The site on this Cupin type-2 domain-containing protein from Micromonospora poses a mixed chemical problem. Its strands and loops place nonpolar side chains beside charged groups and exposed backbone, so a binder has to cover greasy surface without burying polar atoms that lack a partner. No binding measurements enter this account: the structures are computed, and every effect is a prediction.

Target sequence: MHRALLPFPSAAPAPFEVARWSVAPKTSNDLDVHRSREVWIIVSGSGTLTWGANQTAVLRAGDIAAFESKVPHQIHNDGPDPLLAISLYWLQEGD

The starting minibinder, 63 residues long: MLLDATDVSLTEDGATLRYEAENGDRISLELLPTDDPDELVLRYTNEDTGEVVVRRKRIKDRR

Co-folded model of the target and the binder:
Amino acid sequence: MHRALLPFPSAAPAPFEVARWSVAPKTSNDLDVHRSREVWIIVSGSGTLTWGANQTAVLRAGDIAAFESKVPHQIHNDGPDPLLAISLYWLQEGD
Amino acid sequence: MLLDATDVSLTEDGATLRYEAENGDRISLELLPTDDPDELVLRYTNEDTGEVVVRRKRIKDRR
Repeated sequence: MHRALLPFPSAAPAPFEVARWSVAPKTSNDLDVHRSREVWIIVSGSGTLTWGANQTAVLRAGDIAAFESKVPHQIHNDGPDPLLAISLYWLQEGD
Repeated sequence: MLLDATDVSLTEDGATLRYEAENGDRISLELLPTDDPDELVLRYTNEDTGEVVVRRKRIKDRR
């Protein structure tokens, strides 16, 4: 029972592309905005996510964030260890 | 939007997440490493029909 179902592609197989990335301690990644939808899966480390207009949340290993088309997103790693993550991203018709 | 840990399981050997397709079918997606560190296998299981689809993807390094 998951409270917030992600708006993933409707058909299997989903057209996900896959990227991996990291954020060094005491740094932020670039603020990103794009037509593609994107899911972050945090593999290790932690960070403070900022998305949309003013939303913030702490993400840790095992957490997932999902971003609809054109939602701004950025994460800052204020911890001592690298934040490691996997992204799934795709274009959905109508975006 | 955030999902809690019940939507994903992380291991050294991969991850699993669950989502709902537009038609309401429940999908389990497994992210499975291979012997190639720049490759990931995506295995989709439709829990409502039993269909399984497998796709191999190159992992792009980013940021």

All mutations are in the binder. Each design is made from, and compared with, the reference, which is the best design so far and initially the starting sequence.

## Design 1: M1W+R55W

M1W+R55W leaves predicted affinity essentially unchanged, and the reference stays. At the binder's N-terminus, Trp1 keeps the backbone hydrogen bond to target Ala66 and adds packing against it. In strand 5, Arg55 only grazes target Pro13, whereas Trp55 lies against target Ala14, Pro15 and Phe16. The pose shifts, however, and binder Leu29 and Tyr44 lose their packing on that phenylalanine, which may cancel the benefit of the new aromatic surface.

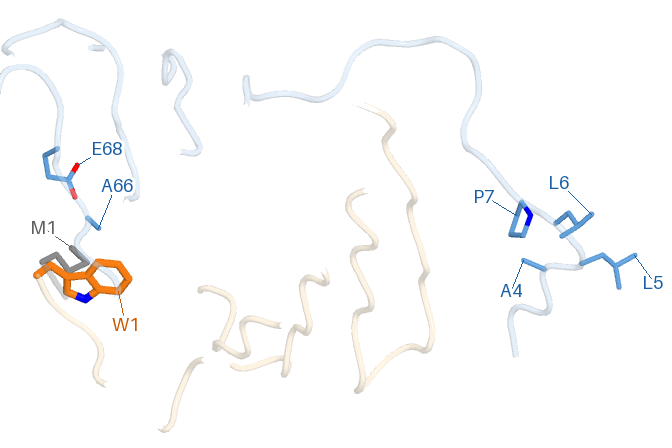
M1W near target Leu5, Pro7 and Ala66, with the old side chain in gray, the new one in orange and target residues in blue. Only one of the repeated predictions is pictured each time, with dashes for its possible hydrogen bonds; the discussion ignores those that don't recur across predictions.

## Design 2: M1S+L29E

M1S+L29E is predicted to bind better and becomes the reference. Ser1 gives up the backbone hydrogen bond to target Ala66, while Glu29 in strand 3 packs on target Phe16 as leucine did, presumably through its methylene groups. The gains lie elsewhere: binder Arg55 hydrogen-bonds to the backbone of target Ala14, and binder Arg63 forms a salt bridge with target Asp30. These may outweigh the losses, which include binder Tyr44's contact with target Phe16, but neither mutation can be credited alone.

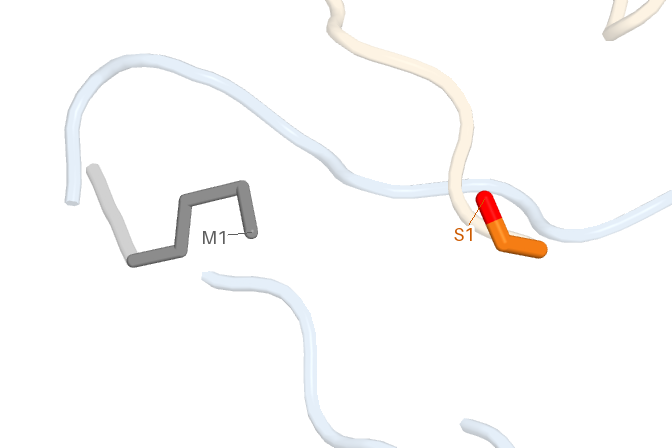
M1S, with the old binder laid onto the new pose and no target residue near enough to draw.

## Design 3: D4P+L10I+E29L

Predicted binding is weaker with D4P+L10I+E29L, and the design is set aside. Leu10 in the binder's first strand spans target Val43, Ala61 and Gly62, but Ile10 packs only on the glycine, perhaps because branching next to the backbone shortens its reach. Loop position 4 stays marginal to the interface, and the restored Leu29 still meets target Phe16. The pose moves, costing binder Arg55 its hydrogen bond and binder Leu31 its packing on target Leu88.

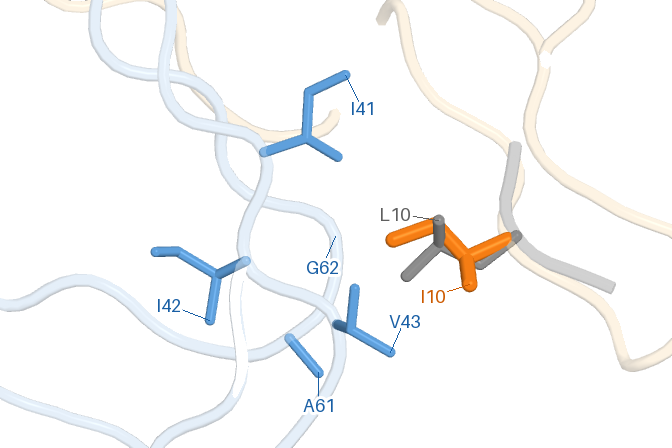
L10I beside target Val43, Ala61 and Gly62.

## Design 4: P37S+L40R+R58F

P37S+L40R+R58F scores below the reference in predicted affinity and is dropped. Ser37 retains proline's backbone hydrogen bond to target Arg20, and position 58 only brushes target Val18 with either side chain. The clearer change is in strand 4, where Leu40, lightly touching that valine, gives way to an arginine close to target Arg20. Repulsion between the two positive charges is a plausible cause. Binder Arg63 also loses its salt bridge.

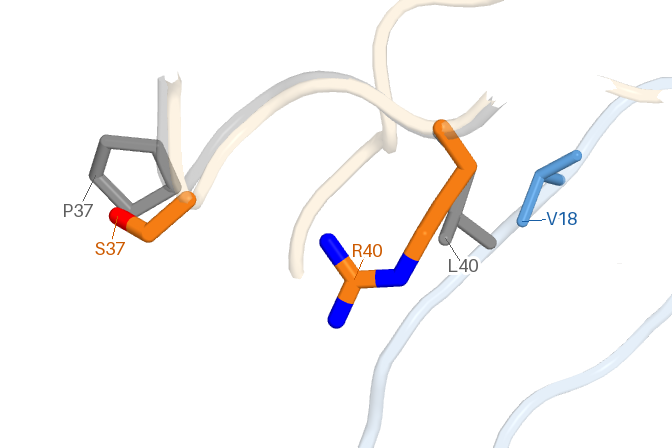
P37S and L40R, shown with target Val18.

## Design 5: D4P+D7S

With D4P+D7S, predicted affinity is lower, so the reference stands. Asp4 grazes target Arg3, Ala4 and Leu5, while Pro4 holds no steady contact, and neither does position 7 before or after. The pose shifts and binder Arg63 parts from target Asp30. Local contacts explain little, although both designs containing Pro4 move and fare worse, which suggests that its rigid backbone may not suit this loop.

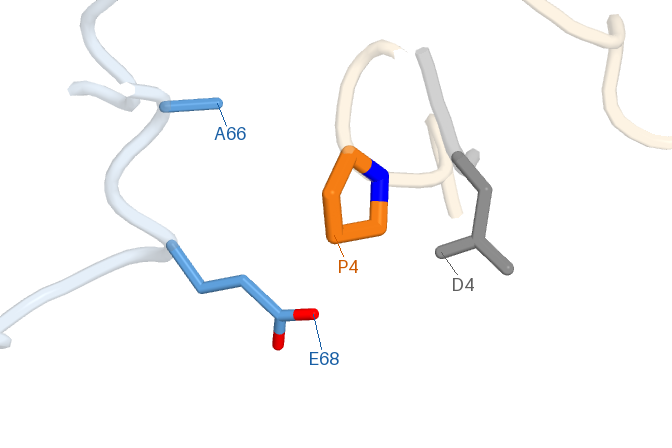
D4P near target Ala66 and Glu68, with the old binder laid onto the new pose.

## Design 6: D61N+R62K

D61N+R62K is predicted to bind far worse and is not kept. In the binder's C-terminal tail, Asp61 forms a salt bridge with target Arg20, which neutral Asn61 cannot. Arg62 packs on target Ala19 and Trp21, pairs its backbone with Arg20, forms a salt bridge with Glu38 and hydrogen-bonds to Ser87. Lys62 preserves only the tryptophan contact. The pose shifts, and binder residues 37 and 38 also release target Arg20. Positive charge alone seems a poor substitute for arginine's flat guanidinium group, which can bond to several partners at once, though the loss of Asp61 may contribute as much.

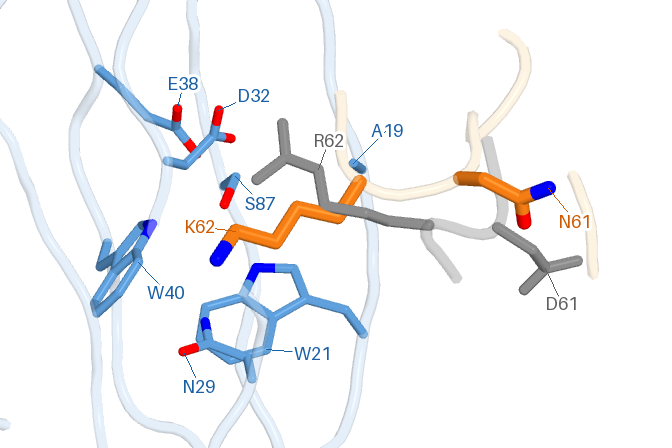
D61N and R62K with target Ala19, Trp21, Glu38 and Ser87.

## Design 7: T6A+V8A+D38N

Predicted affinity is higher for T6A+V8A+D38N, which becomes the reference. In strand 1, Thr6 has no steady contact, whereas Ala6 makes a backbone hydrogen bond to target Arg3. Ala8 trades valine's packing on target Ile64 for light contact with target Ile41, Gly62 and Ile64. Smaller side chains may let this strand settle against the target. Loop residue Asn38 replaces the aspartate's salt bridge to target Arg20 with a hydrogen bond, so that charge pair appears dispensable. The individual contributions are unresolved.

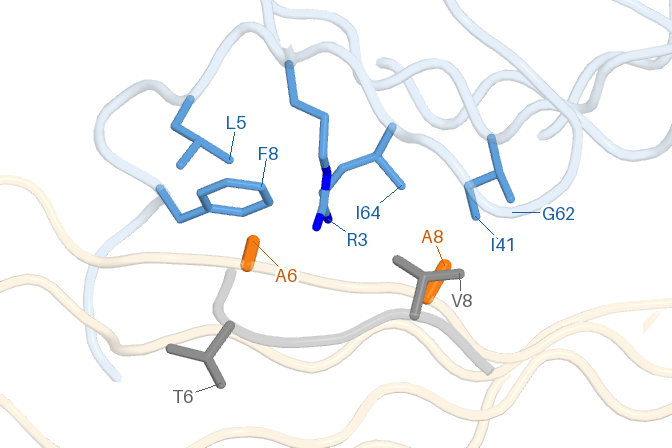
T6A and V8A near target Arg3, Ile41, Gly62 and Ile64.

## Design 8: D7S+L40V

D7S+L40V scores above the reference in predicted affinity, and both mutations are carried forward. Position 7 remains peripheral: aspartate brushes target Arg3 and Ile64, and serine only the latter. Val40 packs on target Val18, which Leu40 merely grazes, while binder Lys57 loses its contact there. Valine is compact, nonpolar and well suited to a strand, making it the likelier contributor. D7S also appears in the weaker design 5, but neither mutation is tested alone.

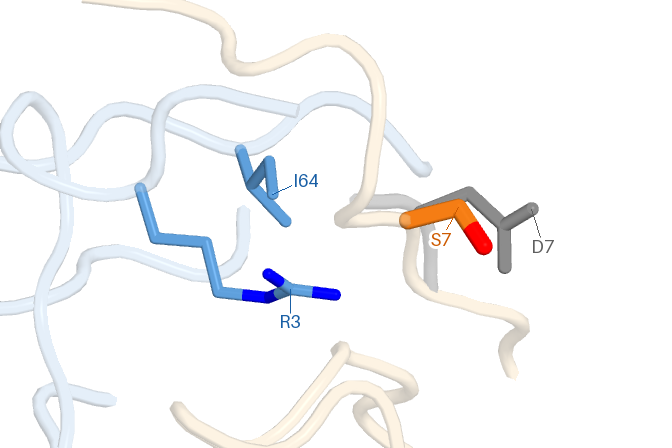
D7S beside target Arg3 and Ile64.

## Design 9: A5M+G24D

A5M+G24D has lower predicted affinity and is discarded. Loop residue Ala5 hardly reaches target Met1, whereas Met5 packs on target Arg3 and Leu5. Position 24 in strand 3 has no steady contact as glycine or aspartate. The contacts do not explain the decline. One possibility is that the binder's fold needs glycine's conformational freedom here.

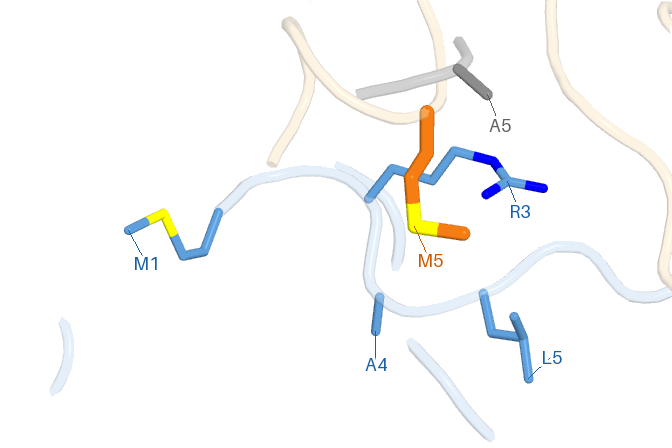
A5M among target Met1, Arg3, Ala4 and Leu5.

## Design 10: Y19W+G24W+K57W

Predicted binding is much weaker for Y19W+G24W+K57W, and the reference is retained. No reliable pose emerges, so the new contacts cannot be read. In the reference, Tyr19 in strand 2 packs on target Phe8, Gly24 is free of the target, and Lys57 in strand 5 forms a salt bridge with target Glu17. Tryptophan cannot supply that charge, and the added bulk could disturb either the fold or the fit.

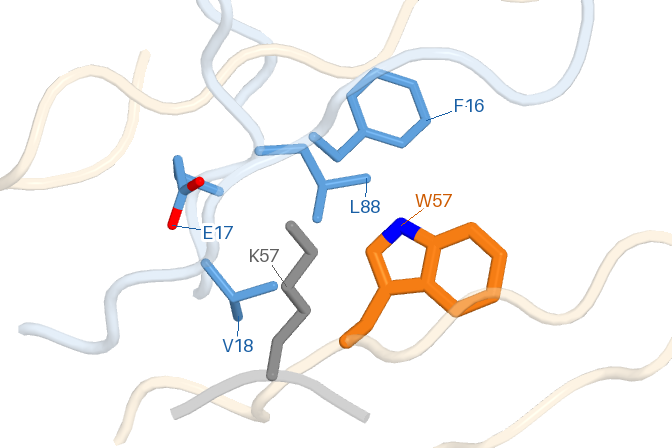
K57W with target Phe16, Glu17, Val18 and Leu88, the variant laid onto the earlier design's pose.

## Design 11: Y19M+E20K+R62Y

Y19M+E20K+R62Y falls far below the reference in predicted affinity and is dropped. Met19 keeps tyrosine's contact with target Phe8 and adds Leu6, which Lys20 just reaches where Glu20 has no steady partner. Tyr62 preserves arginine's packing and backbone hydrogen bonds, but loses the salt bridge to target Glu38 and the hydrogen bond to target Ser87. Binder Arg63 loses its salt bridge too. Together with design 6, this suggests that the polar end of Arg62 matters, although other mutations accompany both replacements.

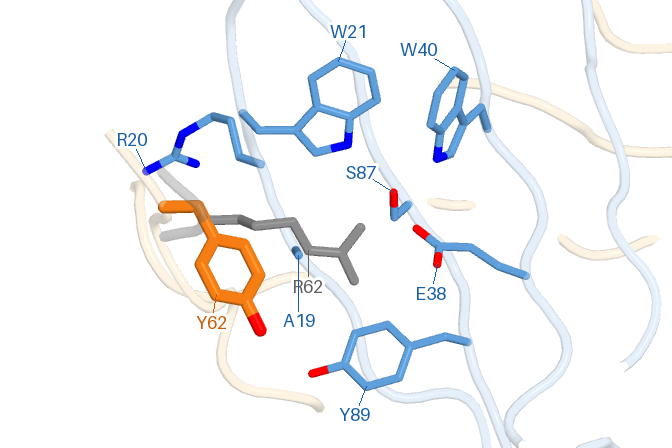
R62Y with target Ala19, Arg20, Trp21, Glu38 and Ser87.

## Design 12: S1M+Y44P

For S1M+Y44P, predicted affinity is far lower, and the reference is unchanged. Ser1 rests on target Trp51, while Met1, in a shifted pose, only skims target Arg37, Trp90 and Gln92. Tyr44 covers target Ala12 and Pro13, but Pro44 reaches only the proline. It also lacks a backbone NH and may distort the binder's strand 4. Binder Ala8, Leu10 and Tyr19 lose their respective contacts with target Ile41, Ala61 and Phe8, though some new packing forms.

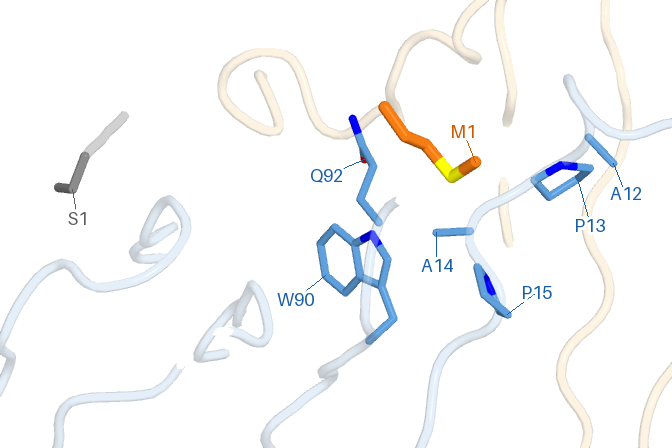
S1M near target Pro13, Trp90 and Gln92, with the old binder laid onto the new pose.

## Design 13: L42Q+R55Q

L42Q+R55Q is predicted to bind much worse and is not carried forward. Leu42 in strand 4 packs on target Val18, whereas polar Gln42 only grazes it and target Phe16. Gln55 loses both arginine's packing on target Pro13 and its hydrogen bond to the Ala14 backbone. The pose shifts, and binder Lys57 separates from target Glu17. Since design 1 tolerates Trp55, with its own packing, the likely problem is lost contact along this stretch rather than a strict need for arginine.

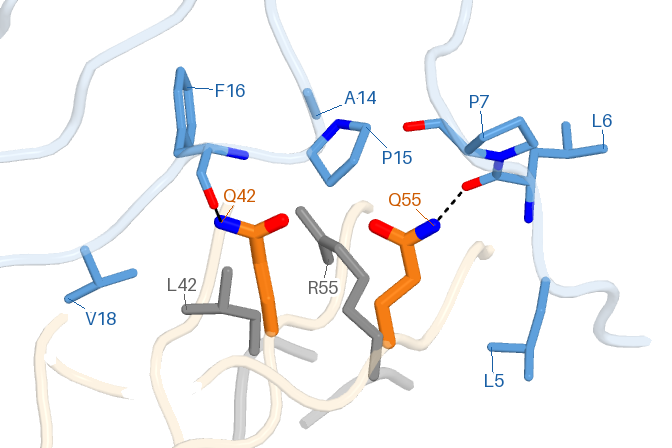
L42Q and R55Q near target Ala14, Phe16 and Val18.

## Design 14: S1M+Y44Q

Predicted binding is far weaker with S1M+Y44Q, so the reference holds. Met1 exchanges serine's contact with target Trp51 for a backbone hydrogen bond to target Ala66. Gln44 keeps target Pro13 but loses Ala12, and binder Ala8 and Leu10 again shed packing. Glutamine suits a strand better than proline does, so the similar outcome may reflect loss of the tyrosine ring. Designs 12 and 14 share S1M, however, and its part cannot be separated.

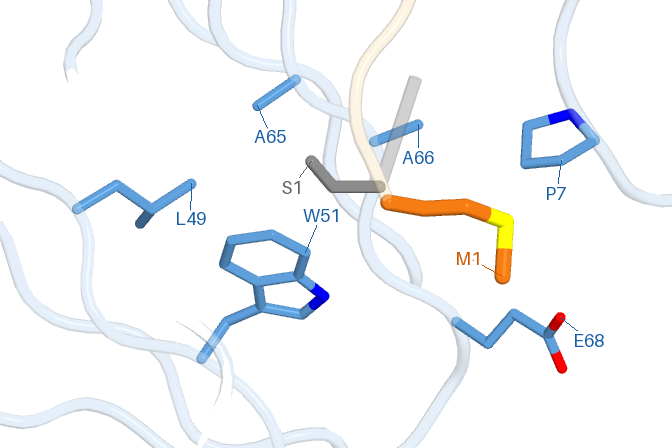
S1M near target Trp51, Ala65 and Ala66.

## Design 15: A5S+E29Y

A5S+E29Y scores about level with the reference in predicted affinity and does not replace it. Ser5 loses alanine's faint contact with target Met1. Tyr29 packs on target Phe16, as glutamate does, and adds a hydrogen bond to the target Ala14 backbone. Other contacts form along the same target loop, but binder Leu17 and Leu31 lose their packing on target Val39 and Leu88, respectively. Gains and losses appear to balance.

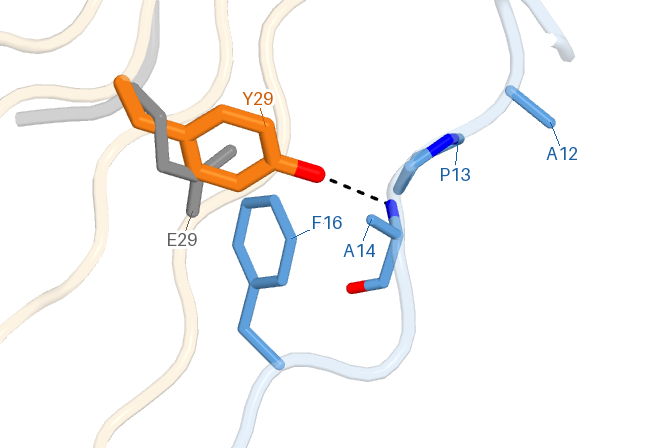
E29Y beside target Pro13, Ala14 and Phe16.

## Design 16: A6Q+L10M+D61I

A6Q+L10M+D61I is predicted to bind far worse and is set aside. The complex has no dependable pose, so only the former contacts are known. Binder Ala6 lightly touches target Ile64, Leu10 covers target Val43, Ala61 and Gly62, and Asp61 packs and pairs with target Arg20. Isoleucine cannot form that salt bridge, and longer side chains may crowd strand 1, but the causes remain entangled.

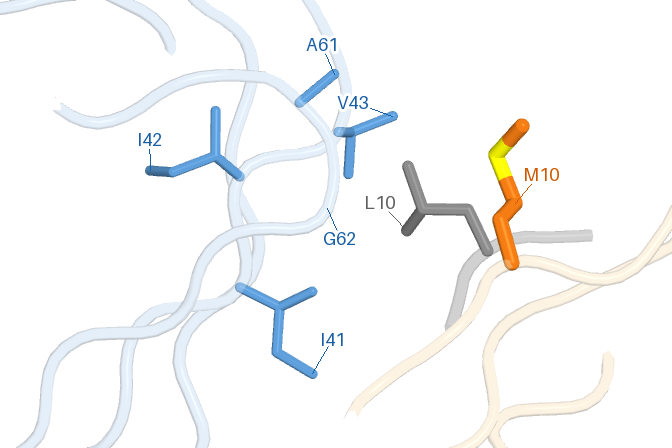
L10M with target Val43, Ala61 and Gly62, the variant laid onto the earlier design's pose.

## What the predictions favor

Design 8 is the best overall. It carries M1S+T6A+D7S+V8A+L29E+D38N+L40V, has a confidently modelled interface and is predicted to bind far better than the start.

Final sequence: SLLDAASASLTEDGATLRYEAENGDRISEELLPTDDPNEVVLRYTNEDTGEVVVRRKRIKDRR

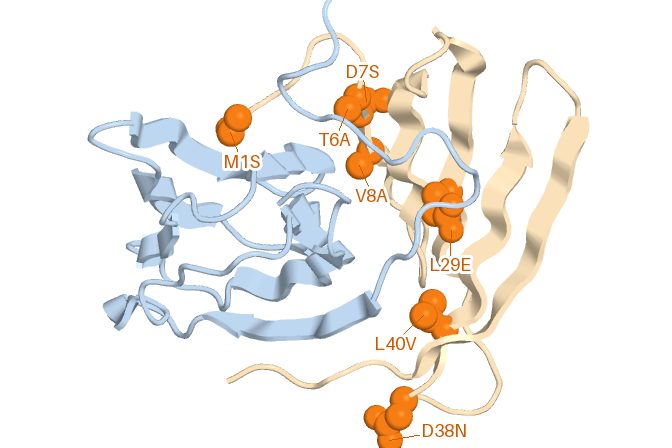
The whole final complex, with the target in pale blue, the binder in pale orange and side chains that differ from the start as orange spheres.

The predictions favor a binder tail that runs along the target strand from Val18 to Trp21, held by backbone hydrogen bonds from binder Lys60 and Arg62. Matched charges surround it: binder Lys57 meets target Glu17, Asp61 meets Arg20, Arg62 meets Glu38, and Arg63 meets Asp30. Arginine at 62 and an acid at 61 appear especially worth keeping, while neutral asparagine serves at 38.

Nonpolar contacts supply much of the rest. Binder Val40, Leu42 and Ile59 gather on target Val18, and Leu10 fits target Val43, Ala61 and Gly62, with small residues at binder positions 6 and 8. Tyrosines at 19 and 44 cover target Phe8 and Ala12–Pro13, and position 55 seems to need a side chain large enough to reach the same loop. Position 29 is more permissive, packing on target Phe16 as leucine, glutamate or tyrosine.

Because mutations come in groups, these preferences remain inferences. The predictions disfavor positive charge at binder position 40, a polar residue at 42, proline at 4 or 44, replacing Gly24, and adding bulk at the expense of an established salt bridge.